Client: What should I know about this 85-residue minibinder and how it sits on its target, a putative outer membrane protein from Bacteroidota?

Target: MKNLSLSISAVAVIFTLFSCNSDAKKSENAVGLAGTPSSYDASTTVHDASDTSSNFNTTFAVKAGAGGMMEVELGTIAQQNAKSPRVKGFGAMMVKDHTKANKELMALATSKGITIPSTMPVEMQNHINEMKKMKGADFDKHYMSMMTDDHKEDIDLFEKASKNAPDADIKAFATKTLPVLNTHLDSAKAIKDAVD

Starting design: NEKLKKAKKSNKTLKKMVDNVNFDFLEDEKKTLKKQFKEVFPDDDLDLEKPYAEEFIFRLVLASRVVRMEVKKLELENGVPDDDD

Here is the predicted structure of the unmutated complex.
């Protein structure tokens, strides 16, 4: 069983990509595969509808779970480290709303036989905890910039699921959650503008 | 500035890997992804069968977000305006 060593390798990729991600000859960029729109059409359903349907649901659930876990971790730090009361309040909203959404997602995924990892890998937690070294206005600016971009990504993910998820319960969960994510993004943009 | 430029390149690569990890893969696409994974993680093998695929996707999304966080930190440190797009 090799699954545990995979987690260490994911952390090593982060370090490598930051320090020296320059062996361009050795890396066939996943971009090349993604940047071939003729072989992947957003309007095209995939090869085996049954298998493809299962893969879509699993991919959404795991991506959404990872994103929500990240938002809870960062929101917890923001409650401690933010200078602005508005940023602290936003952090609290992130913890509350994403904890609730993640709990619903986990229950739904379990009922569908989907495994969402539930533990933040230690190496990832260590990188997240570097945010604790930043304080004051710099923390507020950094955190709100991050939250704006993260919620844009979350909304894109959930919009695609609300339209394309084959499982009706997953589609409904995505549809129900989108208004919450849009409220978060609107708040994040407003606070980002205010913190400079 | 050179450190920020490298971080932005890594961020774009990870974002695209996250986008491509959608399980609508043909077998040829899985083979390509396994090859690309091995070039980045030479000591590991990518397993796209459950439960290894779920763990990989989970960690890939987290890694992408951490790299984005580092890009945002570097932009702030260098006085570079936040990139809205």

Consultant: Its third helix lies across the target's helices. Binder Phe58 and Leu62 rest on a hydrophobic patch around target Ala66 and Pro121, while binder Arg65, Arg68 and Lys72 form salt bridges with acidic target residues, including Asp149, Asp150 and Glu153. Every structure and binding effect here comes from computation, not experiment.

Client: The first candidate changes binder threonine 13 to aspartate and lysine 50 to glutamine. Thr13 has no lasting target contact, and Lys50 grazes target Thr58 and Gly113. Is it an upgrade?

Consultant: No, it's a large predicted downgrade, with no reliable placement on the target. Such faint starting contacts don't explain why.

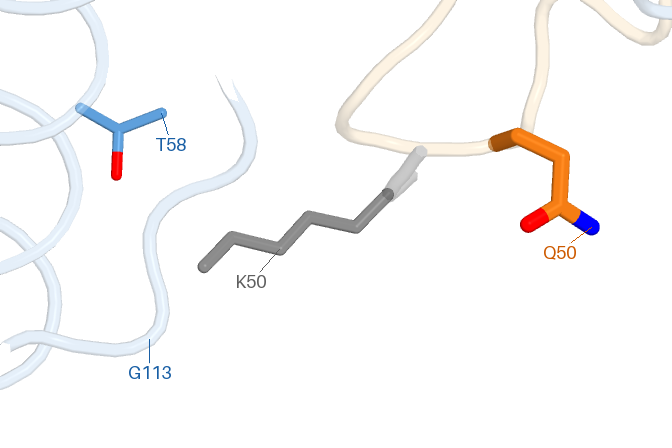
Lysine 50 to glutamine, overlaid on the starting complex near target Thr58 and Gly113, with the old side chain gray, the new one orange and target residues blue. Only one of the repeated predictions is pictured each time, with dashes for its possible hydrogen bonds; the text follows the consensus of the predictions, so the two can differ.

Client: Binder Glu70 has no consistent contact. I claim glutamate 70 to phenylalanine makes a better binder. Agree?

Consultant: Disagree; predicted binding is far worse, and the binder's position becomes uncertain. An exposed aromatic ring may be unfavorable here, but the contacts offer no explanation.

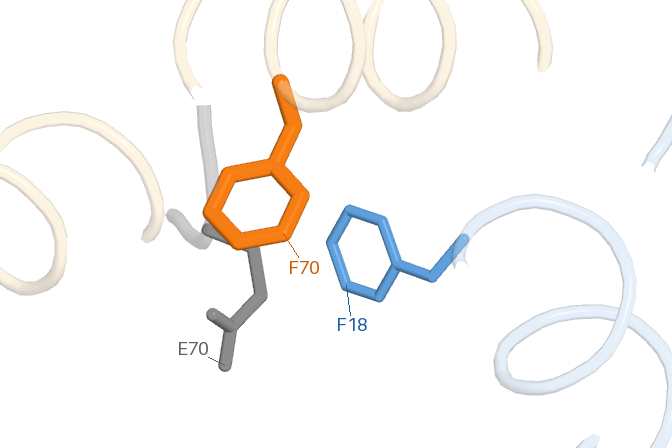
Glutamate 70 to phenylalanine, overlaid on the starting complex near target Phe18.

Client: Take alanine 7 to arginine with arginine 68 to glutamate. Ala7 has no regular partner; Arg68 lies against target Met146 and pairs with Asp150 and Glu153. Is this candidate worse?

Consultant: Yes, far worse in the model, with no dependable arrangement. Glutamate would plausibly repel those acids, though the mutations aren't separated.

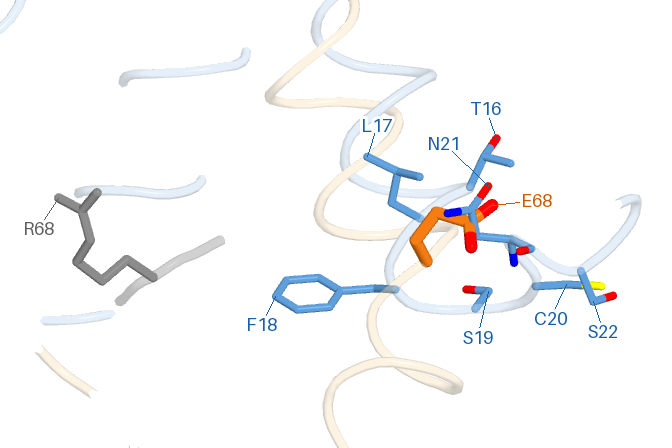
Arginine 68 to glutamate, overlaid on the starting complex beside target Thr16 through Ser22.

Client: Predict the consequence of phenylalanine 41 to tyrosine, arginine 65 to valine and lysine 73 to isoleucine. Phe41 makes no stable contact, Arg65 meets target Met70 and pairs with Glu71, Asp150, Glu153 and Asp154, and Lys73 touches target His142.

Consultant: Probably much weaker engagement; no convincing complex emerges. Valine cannot form Arg65's salt bridges, a likely contributor among these mutations.

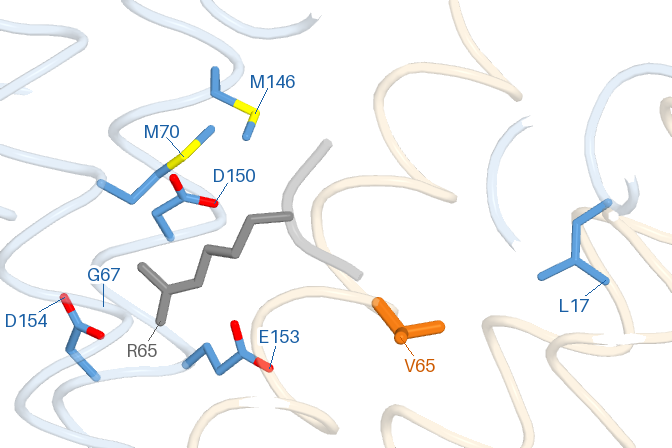
Arginine 65 to valine, overlaid on the starting complex near target Met70, Asp150, Glu153 and Asp154.

Client: Does valine 21 to aspartate with arginine 68 to lysine tighten or loosen the complex? Val21 brushes target Thr59 and Lys63, and Arg68 has those salt bridges.

Consultant: It greatly loosens the modelled complex, leaving the placement unresolved. Lysine keeps the charge, so arginine's shape may matter, or the new aspartate may be responsible.

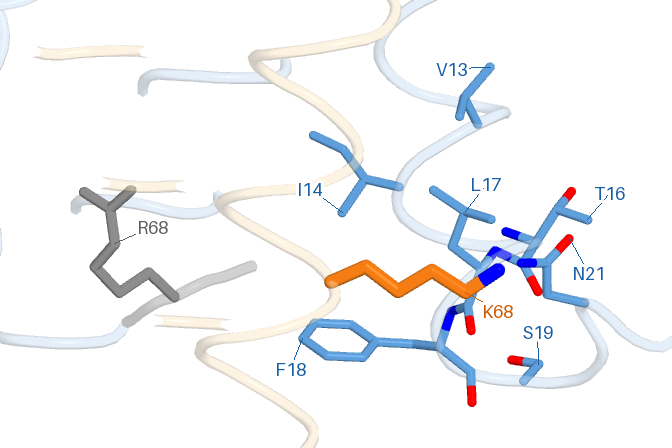
Arginine 68 to lysine, overlaid on the starting complex near target Val13, Ile14 and Thr16 through Ser19.

Client: Should I prioritize valine 40 to phenylalanine, phenylalanine 58 to leucine and arginine 59 to histidine? Val40 skims target Ser27, Phe58 covers target Val62, Ala66, Met69, Pro117, Thr119 and Pro121, and Arg59 also meets Pro121.

Consultant: No, deprioritize it; predicted binding falls sharply, without a trustworthy fit. Leucine may underfill the hydrophobic patch, but any of these mutations could contribute.

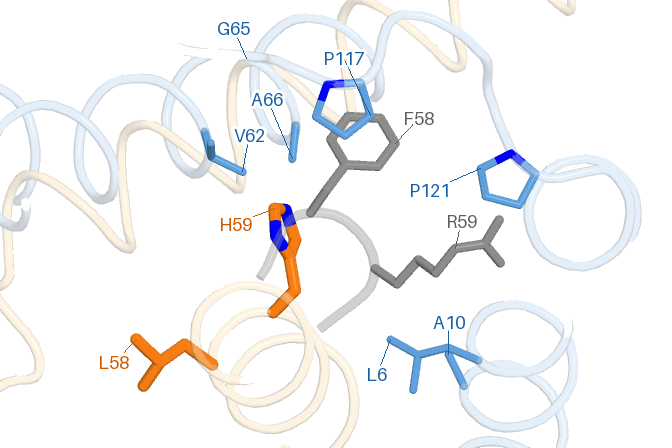
Phenylalanine 58 to leucine and arginine 59 to histidine, overlaid on the starting complex near target Val62, Ala66, Pro117 and Pro121.

Client: Is phenylalanine 23 to leucine with lysine 73 to glutamate an upgrade? The old residues touch target Asn55 and His142, respectively.

Consultant: No, it's a steep predicted downgrade, and the model cannot settle on a complex. An added acid near the target's acidic stretch might be unwelcome, though neither mutation is isolated.

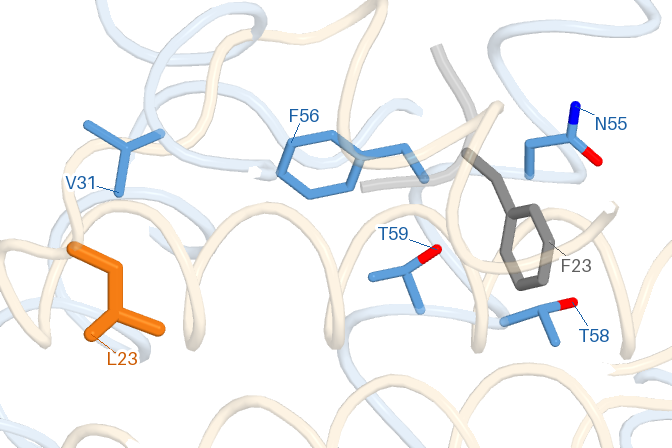
Phenylalanine 23 to leucine, overlaid on the starting complex near target Asn55, Phe56, Thr58 and Thr59.

Client: Phe58 covers that hydrophobic patch. I claim phenylalanine 58 to tryptophan alone binds better. Agree?

Consultant: Disagree; it's predicted to be about equal. The binder shifts, and tryptophan keeps most of the patch, adding target Gly65, Ile116, Ser118 and a hydrogen bond to Thr119's backbone while losing Pro121. Gains and losses may cancel. The starting design remains the best design so far.

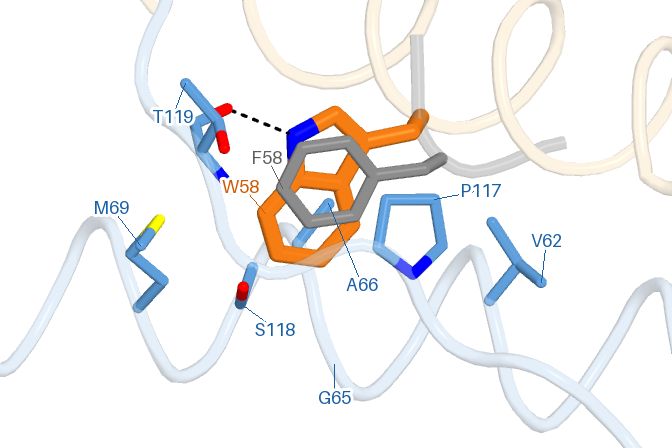
Phenylalanine 58 to tryptophan among target Val62, Ala66, Met69, Pro117 and Thr119.

Client: Consider glutamine 36 to lysine with glutamate 54 to proline. Gln36 has no persistent contact, and Glu54 lies against target Thr58 and Val62. Is this worse?

Consultant: No, it's predicted to be better, and both mutations carry forward. Lys36 still has no partner, while Pro54 meets target Pro117. The binder shifts, so its Asn22 hydrogen-bonds to target Thr59 and its Val66 reaches target Met124. Proline may suit the helix's beginning and the nonpolar surroundings, but its share is unknown.

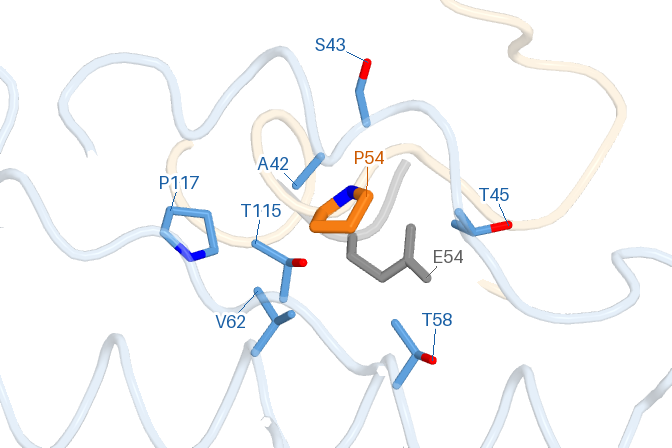
Glutamate 54 to proline near target Thr58, Val62 and Pro117, with the old binder overlaid on the new arrangement.

Client: From there, predict the effect of phenylalanine 23 to leucine, proline 51 to leucine and arginine 59 to methionine. Phe23 now only grazes target Phe56, Pro51 touches target Asn55, and Arg59 touches target Pro121.

Consultant: Probably stronger engagement, making this the best design so far. Leu23 lies against target Asn55 and Thr58, with a backbone hydrogen bond to Asn55. Leu51 has no lasting contact, and Met59 covers target Pro121 and Met124. The binder shifts, bringing its Phe37 onto target Met124 and His127 and its Phe41 onto His127, though the Asn22 bond to target Thr59 and the Phe58 contact with target Thr119 go. Broader hydrophobic packing may explain the gain, with credit unassigned among the mutations.

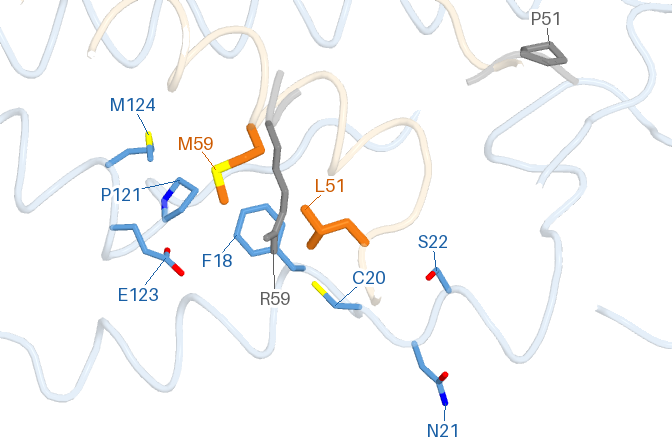
Arginine 59 to methionine and proline 51 to leucine, with target Pro121, Glu123, Met124 and Cys20 through Ser22.

Client: Binder Tyr52 rests on target Ser22. Does tyrosine 52 to phenylalanine tighten or loosen things?

Consultant: It loosens the computed complex greatly. Phe52 has no stable contact, and the binder moves, gaining a contact between its Met17 and target Phe15 but pulling Phe37 and Phe41 off the target. Losing the hydroxyl may unsettle this loop.

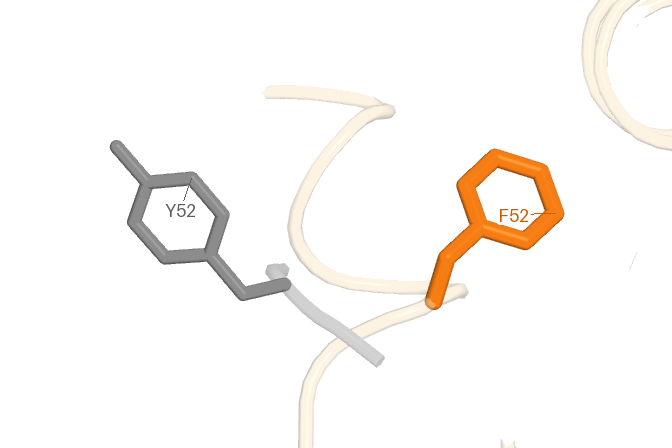
Tyrosine 52 to phenylalanine, with the old binder overlaid on the new arrangement and no target residue close enough to draw.

Client: Should I prioritize aspartate 24 to histidine with isoleucine 57 to glutamine? Asp24 hydrogen-bonds to target Asn55, and Ile57 meets target Val62.

Consultant: No; expected binding drops steeply. The binder shifts, His24 only skims target Asp48, and binder Leu23 stops packing against target Asn55. Gln57 still meets Val62. Losing the Asn55 hold or putting a polar group against valine could each hurt.

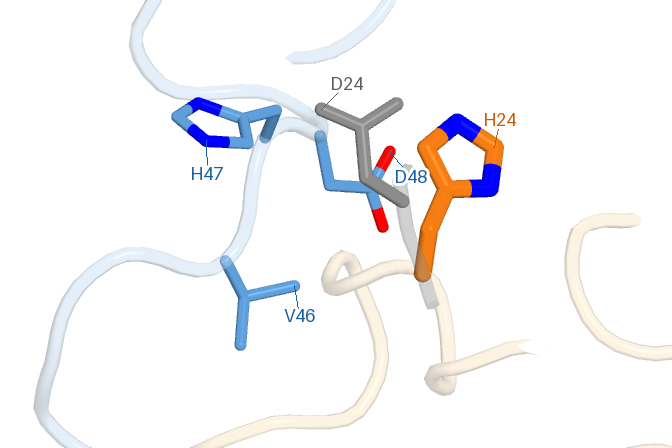
Aspartate 24 to histidine near target Val46, His47 and Asp48, with the old binder overlaid on the new arrangement.

Client: Is leucine 23 to valine, tyrosine 52 to tryptophan and glutamate 55 to leucine an upgrade? Leu23 holds target Asn55 and Thr58, Tyr52 touches target Ser22, and Glu55 touches target Phe18.

Consultant: No, it's a predicted downgrade. Val23 keeps the packing, but its backbone bond moves to target Thr59. Trp52 has no regular partner, and Leu55 meets target Pro117. The binder shifts and again loses its Phe37 and Phe41 contacts, which may outweigh the new ones.

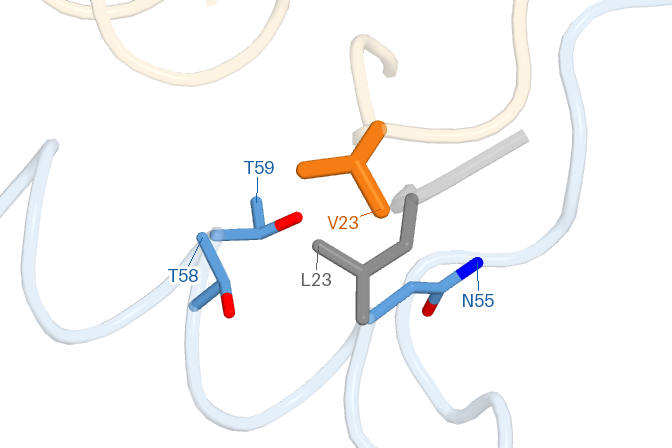
Leucine 23 to valine near target Asn55, Thr58 and Thr59, with the old binder overlaid on the new arrangement.

Client: Back to Tyr52, on target Ser22. I claim tyrosine 52 to asparagine beats the best design so far. Agree?

Consultant: Agree, it's predicted to bind better, and it carries forward. Asn52 has no consistent target contact, so contacts don't explain the gain. Given the phenylalanine and tryptophan candidates, this loop may prefer a more polar side chain.

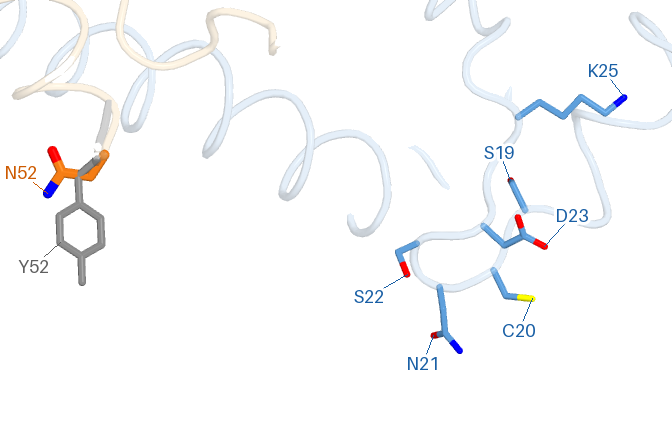
Tyrosine 52 to asparagine near target Ser19 through Asp23 and Lys25.

Client: Binder Arg65 lies against target Met70 and Asp150 and pairs with Glu71, Glu153 and Asp154. Is arginine 65 to glutamate worse?

Consultant: Yes, far worse in the prediction. Glu65 keeps Met70 but loses the salt bridges and sits near the like-charged Asp150. The binder shifts, its Phe58 leaving target Pro121 and its Ala63 leaving target Met124. This acidic cluster apparently needs a positive partner.

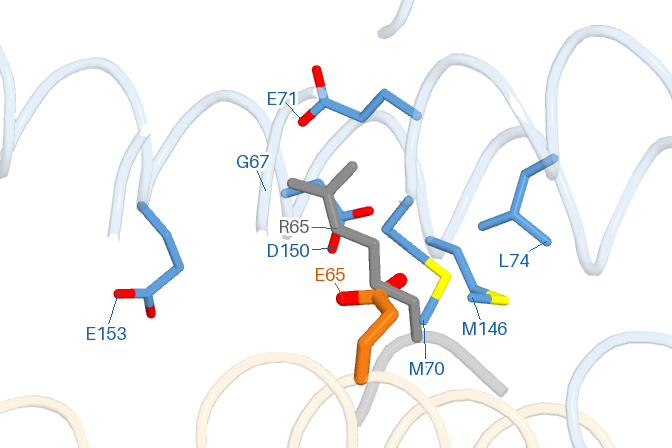
Arginine 65 to glutamate among target Met70, Glu71, Asp150 and Glu153.

Client: Predict the consequence of lysine 15 to leucine with aspartate 83 to tyrosine. Lys15 brushes target Glu153, and Asp83 has no lasting contact.

Consultant: Probably no change in engagement, so neither is kept. Leu15 still brushes Glu153 and Tyr83 finds no partner. Binder Asp19 no longer sits close to that like-charged target residue, without evident benefit. Both mutated positions seem peripheral.

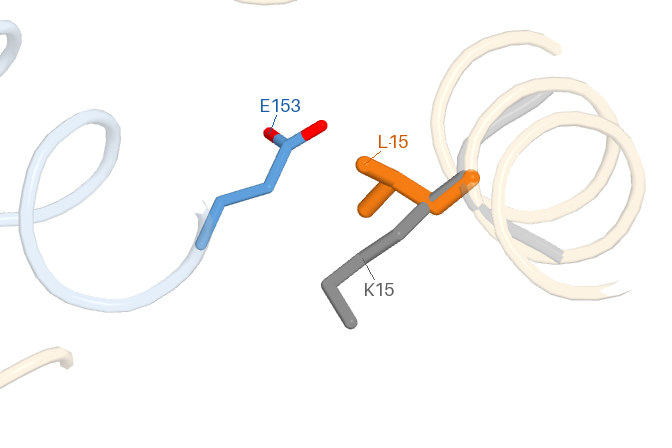
Lysine 15 to leucine near target Glu153.

Client: Which design comes out best?

Consultant: The one carrying Leu23, Lys36, Leu51, Asn52, Pro54 and Met59. Its predicted binding is far better than the starting design's, and its interface is confidently modelled.

Final design: NEKLKKAKKSNKTLKKMVDNVNLDFLEDEKKTLKKKFKEVFPDDDLDLEKLNAPEFIFMLVLASRVVRMEVKKLELENGVPDDDD

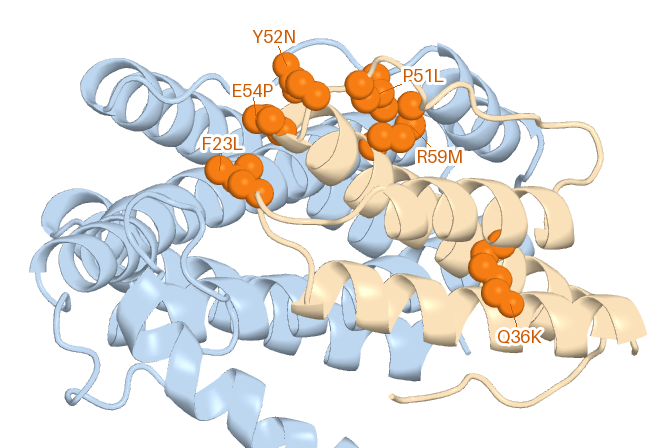
The whole final complex, with the target pale blue, the binder pale orange and side chains that differ from the start as orange spheres.

Client: What does this target want from a binder?

Consultant: The predictions favor positive side chains facing its acidic stretch: binder Arg65 most clearly, with Arg68 and Lys72 alongside. They favor hydrophobic cover from target Val62 and Ala66 across to Pro121, Met124 and His127, supplied by an aromatic at binder position 58, Met59, Leu62, Phe37 and Phe41. Binder Leu23 and Asp24 hold target Asn55, and asparagine suits binder position 52.

They argue against an acid at binder position 65, phenylalanine at 52 and, on the starting design, phenylalanine at 70. Acids at 68 and 73 and changes at 24 and 57 also look risky, though those appear only alongside other mutations.